Scientist: A phenylalanine sits in a loop of this site on yecD, a bacterial isochorismatase family protein, and the binder is a small helical protein.

The target is: MTELNASRTALVVIDLQDGILPFAGGPHSANDVVARAARLAEKFRANGSPVVMVRVGWSSDYAEALKQPVDTAPPGHALPENWWSYPAALGKQESDIEVTKRQWGAFYGTDLELQLRRRGIDTVVLCGISTNIGVESTARNAWEMGFSLILAEDACSAASAEQHNHSLKFIFPRIARIRSTDEIIAAL

The starting binder, our first baseline, is: NPDDNEAQDLTLSKAELIERVRRLMARLRAAIEAKLANGGGDDDPAVQFAKWFLDQFAEFLKHADEMDPDSLRKMAKMLRITIRAV

Modelled complex:
């Protein structure tokens, strides 16, 4: 993998929050995803690259939740007390950029693009949970918006290995460079 | 209740963790039924989340043998929190 330009590259970490971690069914465990994201974040901060921590959820009145009729609708009400908190192992820093999303894509209805563009970012390294939902939705948006995208595949997980691998086989190769955490760290 | 011993989760085998999660789900289901039987809970946000949560975790447990033990421990922790909220 060729060198990454730290001044134009940011890390975007999707939904590594206590309420989401139980939904990491595989192939990578929630603990492994968090540990690898933490290593990426430490390396990015050391090189002066921005780190964005994204979390998802709704207000107590659920006004932000999508309610259109679908075949499999979540009940979409109160979130448990630990929904929003970051796991300690993630090593989230006060200097990290925080983005709260209300839907799958981290760009949708948020200031994520503003935060990246104002810092001169043209390349996004992406990780988090779930590979085929919020991570993929964000990746598709980033690609269409003209960002170069690198997916840290071993720092992602989904409800199952099958769902994760489908995205890695059929979607991400068309819109991103797929790399390991170690390969990305070595390129900075 | 021995299933409330979160520290013990670290020492359980995967099979024991799966059964603990199933017992915690049964407890949550019972708590929801008790709340509804007392005339409350139908529009209670905690009850609505608990019902959805049970549905999601029931689907995940169809493949429990493929799940990482750390994921099962996180499920057990979330179930305990949800039971207390109902």
């Amino acid at each position: 993998m060729t060198e990454l330009n730290a001044s134009r590259t940011a890390l975007v970490v999707i939904d590594l929050q206590d309420g989401i971690l139980p939904f990491a069914g595989g192939p990578h465990s929630a603990n492994d995803v968090v540990a690898r994201a933490a290593r990426l974040a430490e390396k990015f901060r050391a090189n002066g690259s921005p780190v964005v921590m994204v979390r998802v959820g709704w207000s107590s009145d659920y006004a932000e939740a999508l309610k259109q009729p679908v075949d499999t609708a979540p009940p979409g009400h109160a979130l448990p007390e630990n929904w929003w908190s970051y796991p300690a192992a993630l090593g989230k820093q006060e200097s990290d950029i925080e983005v709260t999303k209300r839907q799958w894509g981290a760009f949708y209805g948020t200031d994520l693009e503003l935060q990246l563009r104002r810092r001169g970012i043209d390349t996004v390294v992406l990780c988090g949970i779930s590979t085929n939902i919020g991570v993929e939705s964000t990746a598709r948006n980033a690609w269409e918006m003209g960002f170069s995208l690198i997916l840290a595949e071993d720092a992602c997980s989904a409800a199952s290995a099958e769902q994760h691998n489908h995205s890695l086989k059929f979607i991400f190769p068309r819109i991103a460079r797929i790399r390991s955490t170690d390969e990305i760290i070595a390129a900075l | 209740n021995p299933d409330d011993n979160e520290a013990q989760d670290l020492t359980l085998s995967k099979a024991e963790l799966i059964e603990r999660v199933r017992r915690l789900m049964a407890r949550l289901r019972a708590a929801i039924e008790a709340k509804l039987a007392n005339g409350g809970g139908d529009d209670d946000p905690a009850v609505q989340f608990a019902k959805w949560f049970l549905d999601q975790f029931a689907e995940f447990l169809k493949h429990a043998d493929e799940m990482d033990p750390d994921s099962l421990r996180k499920m057990a922790k979330m179930l305990r929190i949800t039971i207390r909220a109902v």

Colleague: All structures and outcomes here come from computation, and none from experiment. A numbered "position" always belongs to the binder.

Scientist: What do D to T at position 70 and K to I at position 74, both in helix 4, do?

Colleague: The candidate ranks worse. Neither it nor the start has a reliable placement on the target, so contacts cannot explain why.

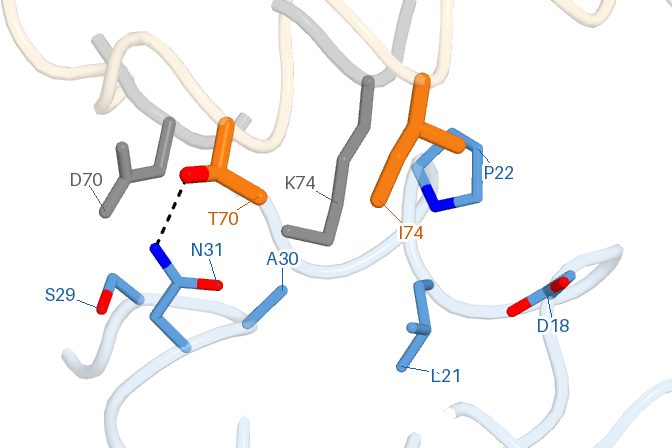
Substitutions at positions 70 and 74, old side chains gray and new orange, with target residues including L21, P22 and N31 in blue. These views use one predicted model apiece and draw its polar contacts as dashes; the description keeps to bonds found in a majority of the models.

Scientist: And F to M at position 60, in helix 3, with K to Y at position 74?

Colleague: A large predicted gain, making this the baseline. The binder now docks convincingly: its M60 lies against target F23 and A159, while its Y74 covers target L21, P22, A30 and N31, hydrogen-bonding to N31. Both plausibly bury nonpolar surface, though this pairing cannot divide the credit.

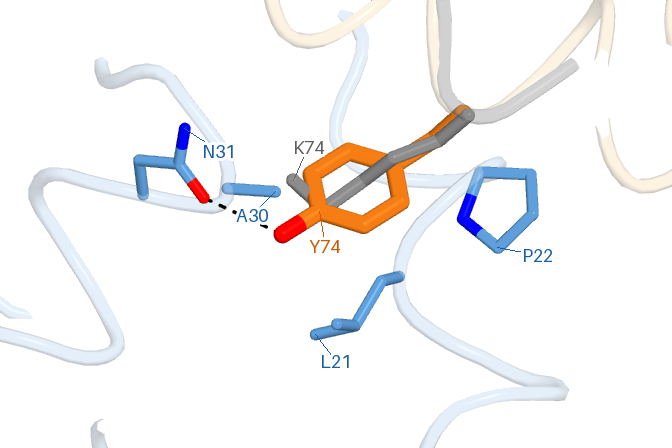
K to Y at position 74, with target L21, P22, A30 and N31.

Scientist: What about D to N at loop position 68 and D to S at position 70?

Colleague: They are predicted to impair binding. Position 68 still touches target S29, but serine loses aspartate's hydrogen bond to target N31, and binder Y74 stops packing there. Either removed carboxylate could matter.

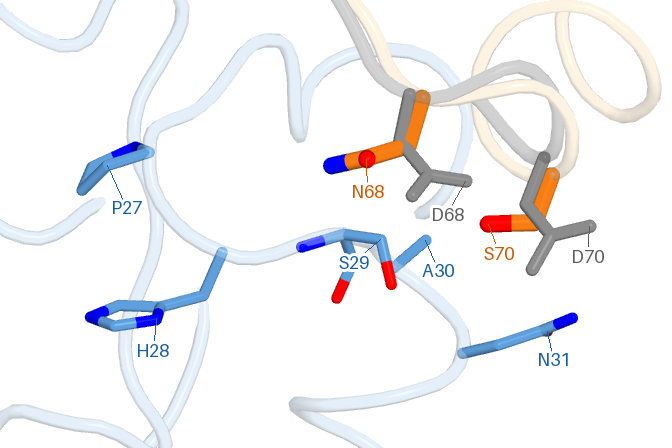
Substitutions at positions 68 and 70, with target S29 and N31.

Scientist: M to I at position 67, in that loop?

Colleague: The ranking hardly moves, so methionine stays. Either side chain only grazes target G25, although binder M75 gains contact with target P22.

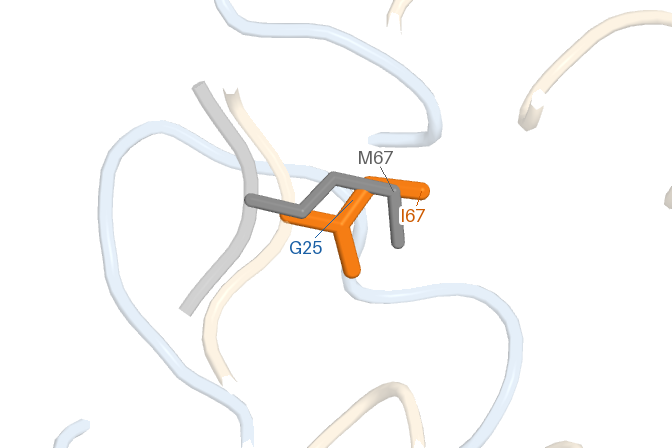
M to I at position 67, with target G25.

Scientist: How about D to E at position 68 and S to T at position 71, in helix 4?

Colleague: This ranks better and becomes the baseline. Position 68 stays against target S29. Threonine keeps serine's hydrogen bond to the target's A24 backbone, adds another to the A30 backbone, and packs against P22 and A24, plausibly helped by its extra methyl. Binder D70 gains hydrogen bonds to target S29 and the N31 backbone.

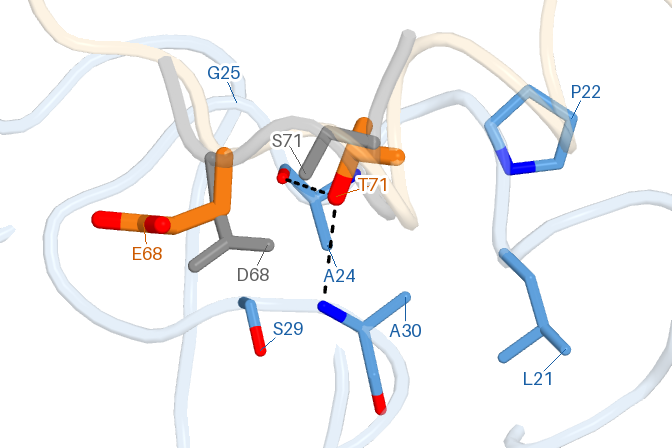
Substitutions at positions 68 and 71, with target P22, A24, S29 and A30.

Scientist: F to H at position 53, in helix 3, with Y to I at position 74?

Colleague: A large predicted loss. Histidine still meets target F23 but is more polar. Isoleucine retains target L21 and P22, giving up A30 and the N31 hydrogen bond, and binder D70 loses its recently added bonds.

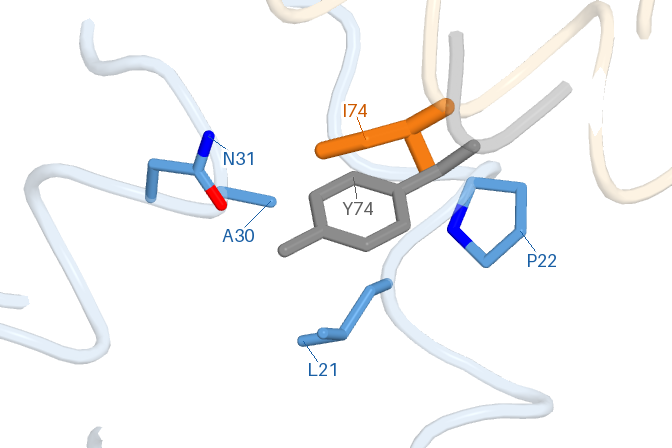
Y to I at position 74, with target L21, P22, A30 and N31.

Scientist: What follows from W to D at position 52, in helix 3, and D to H at position 70?

Colleague: The candidate ranks far worse and has no dependable placement. In the baseline, the tryptophan rests on target F23, P74 and P75, a nonpolar patch probably ill suited to aspartate. Histidine may also disrupt the bonding to target S29 and N31.

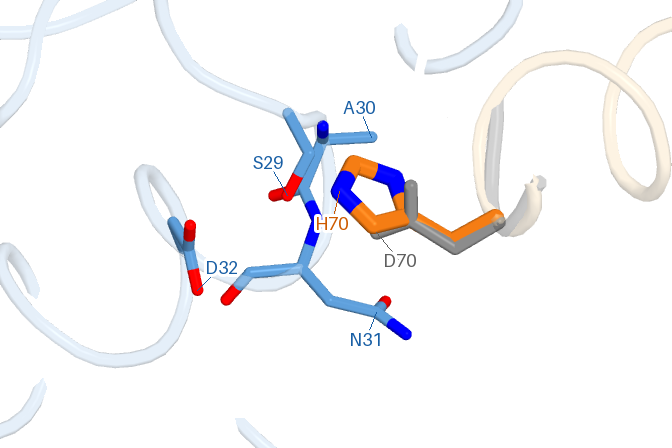
D to H at position 70, overlaid on the baseline pose, with target S29 and N31.

Scientist: E to K at position 66, ending helix 3, and E to L at position 68?

Colleague: These are predicted to impair binding severely. Lysine loses glutamate's faint contact with target G25 and A161, while leucine still touches target S29. Binder D70 and T71 lose hydrogen bonds to the target backbone, suggesting that replacing these acids unsettles their neighbours.

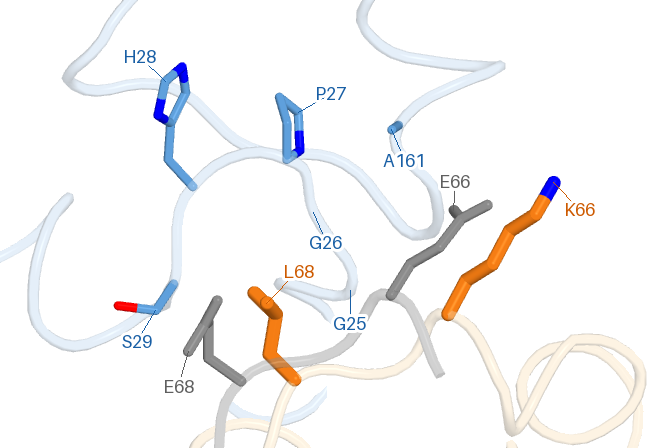
Substitutions at positions 66 and 68, with target G25, S29 and A161.

Scientist: And Q to I at position 48, in helix 3, with I to H at position 81, in helix 4?

Colleague: A predicted loss. Position 48 shifts from target P75 to H77, and position 81 keeps target N82 but leaves P80. Either lost proline contact might be responsible.

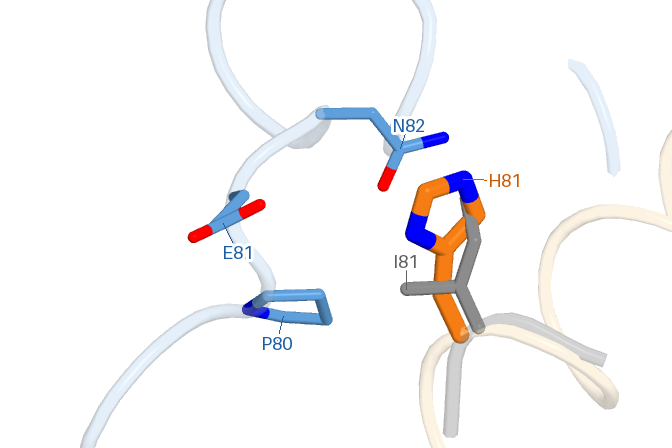
I to H at position 81, with target P80, E81 and N82.

Scientist: A to I at position 46, in helix 3, with I to A at position 81?

Colleague: Essentially a tie, so the baseline stands. Position 46 settles more firmly on target A78, while position 81 now only brushes target P80 and N82. Gains elsewhere, including a salt bridge from binder K77 to target D18, may compensate.

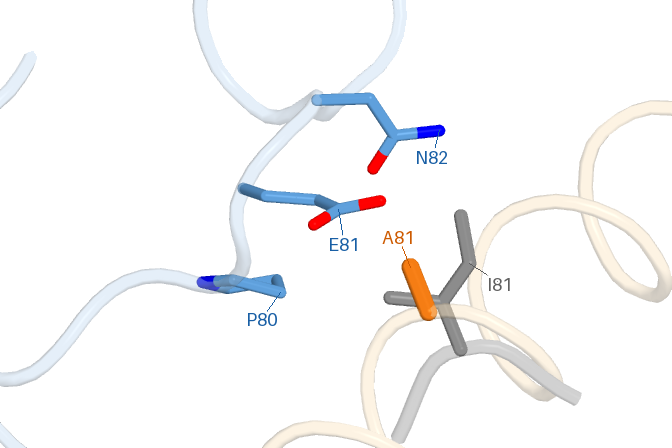
I to A at position 81, with target P80, E81 and N82.

Scientist: What of F to T at position 49, in helix 3, and M to Y at position 75, in helix 4?

Colleague: The predicted loss is large, and the docking becomes uncertain. The phenylalanine otherwise contacts target H77 and P80, and the methionine target P22. Threonine may be too small, tyrosine too bulky, or both.

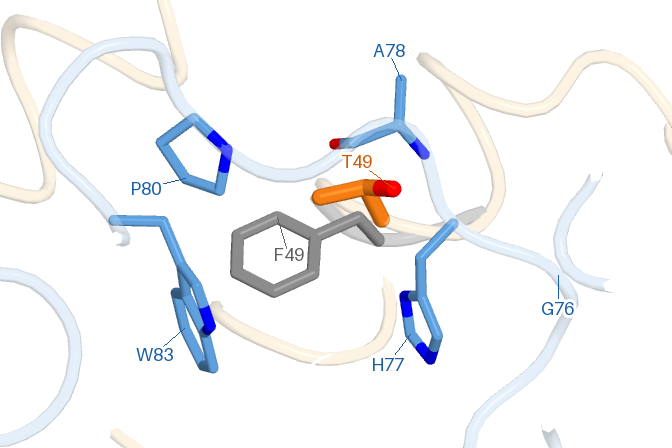
F to T at position 49, overlaid on the baseline pose, with target H77, P80 and W83.

Scientist: P to G at position 45, in helix 3, and Y to W at position 74?

Colleague: They rank about level with the baseline and are not kept. Glycine only skims target H77 and A78, where proline packs. Tryptophan trades target A30 for D18 but preserves L21, P22 and the N31 hydrogen bond, so another hydrogen-bonding aromatic seems acceptable.

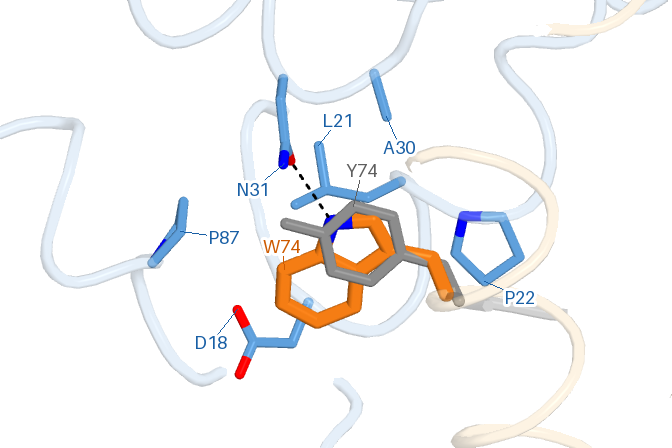
Y to W at position 74, with target D18, L21, P22 and N31.

Scientist: And Y to G at position 74 alone?

Colleague: That ranks far worse. Only a glancing contact with target P22 remains there, and binder D70 and T71 lose interactions too. The ring apparently both covers the target and steadies its neighbours.

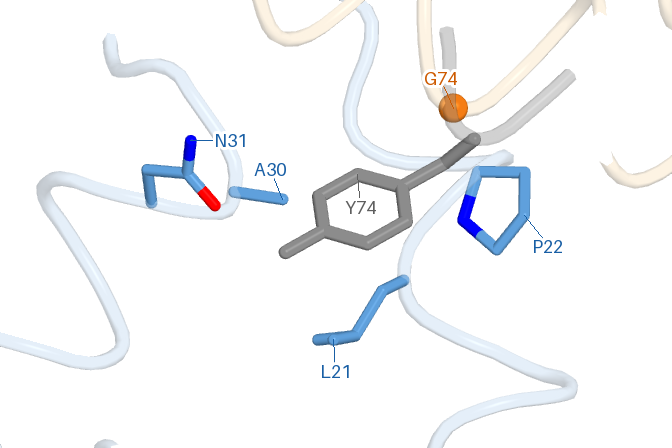
Y to G at position 74, with target L21, P22, A30 and N31.

Scientist: F to L at position 53?

Colleague: It is predicted to improve binding and joins the baseline. Both side chains meet target F23, and binder P45 now reaches target Y62. The smaller, still nonpolar leucine may let helix 3 seat better.

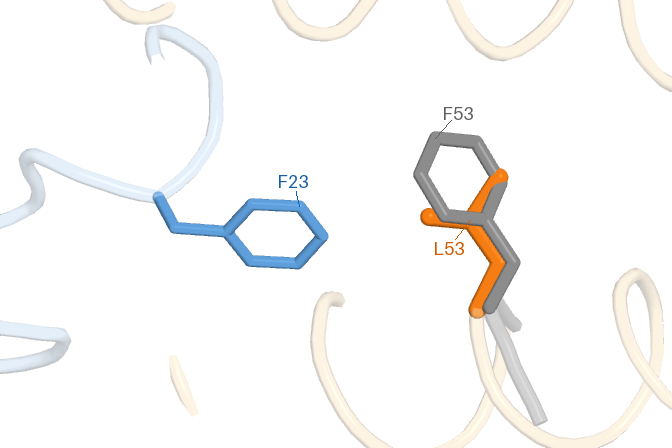
F to L at position 53, with target F23.

Scientist: How do P to A at position 45 and I to L at position 81 fare?

Colleague: Little changes in the ranking, and neither is carried forward. Alanine loses target Y62, leucine loses target P80, and binder R84 loses its salt bridge to target E81. These contacts seem dispensable, so Y62 hardly explains the preceding gain.

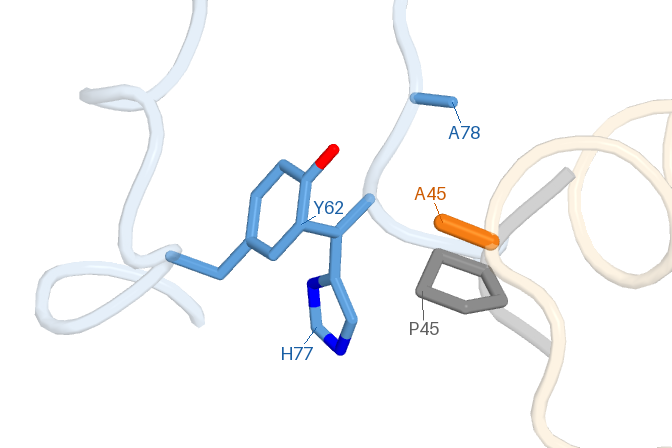
P to A at position 45, with target Y62, H77 and A78.

Scientist: M to F at position 60 with Y to S at position 74?

Colleague: A steep predicted loss. Phenylalanine retains target F23 and A159, but serine touches only target P22, and binder T71 loses its packing. Serine's hydroxyl presumably cannot reach target N31.

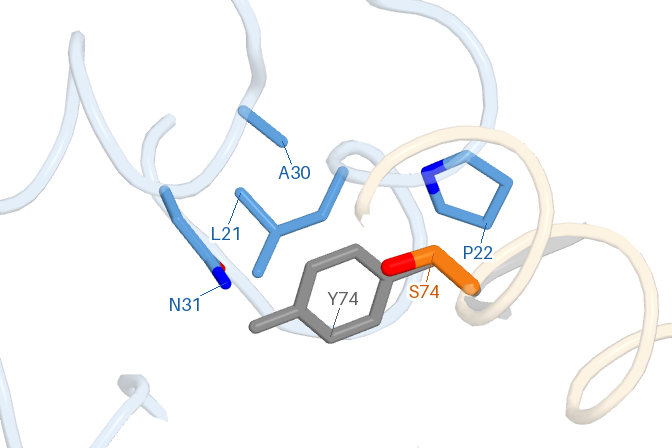
Y to S at position 74, with target L21, P22, A30 and N31.

Scientist: And M to F at position 60 by itself?

Colleague: It ranks worse, though less severely than the pair. The ring keeps target F23 and A159 and adds G25, while binder M67 loses that glycine and binder P45 loses target Y62. Flexible methionine probably fits more easily.

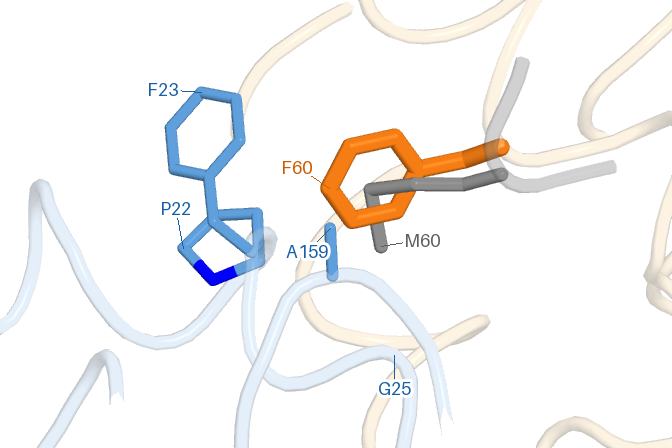
M to F at position 60, with target F23, G25 and A159.

Scientist: Which candidate is best overall?

Colleague: The one carrying L53, M60, E68, T71 and Y74, which ranks far better than the start and has a confidently predicted interface: NPDDNEAQDLTLSKAELIERVRRLMARLRAAIEAKLANGGGDDDPAVQFAKWLLDQFAEMLKHADEMEPDTLRYMAKMLRITIRAV

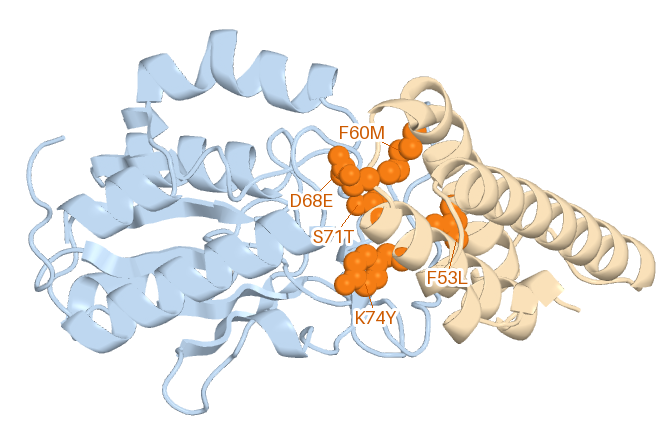
The final complex, target pale blue and binder pale orange, with side chains differing from the start as orange spheres.

Scientist: So what does this target want from a binder?

Colleague: The predictions favor nonpolar cover around target P22 and F23, bordered by hydrogen bonds. At position 74 they favor an aromatic that can bond to target N31: tyrosine, or apparently tryptophan. Against target F23, leucine at position 53 and methionine at position 60 each outrank phenylalanine.

Paired substitutions give less certain support for binder aromatics F49 and W52 against the target's proline-rich loop, binder M75 against target P22, acids at positions 66 and 68, and binder D70 and T71 bonding to target A24 and S29 through N31. Positions 45, 67 and 81 look more forgiving. The predictions argue against small or aliphatic residues at position 74, polar replacements facing target F23, and stripping the acids around the binder's loop.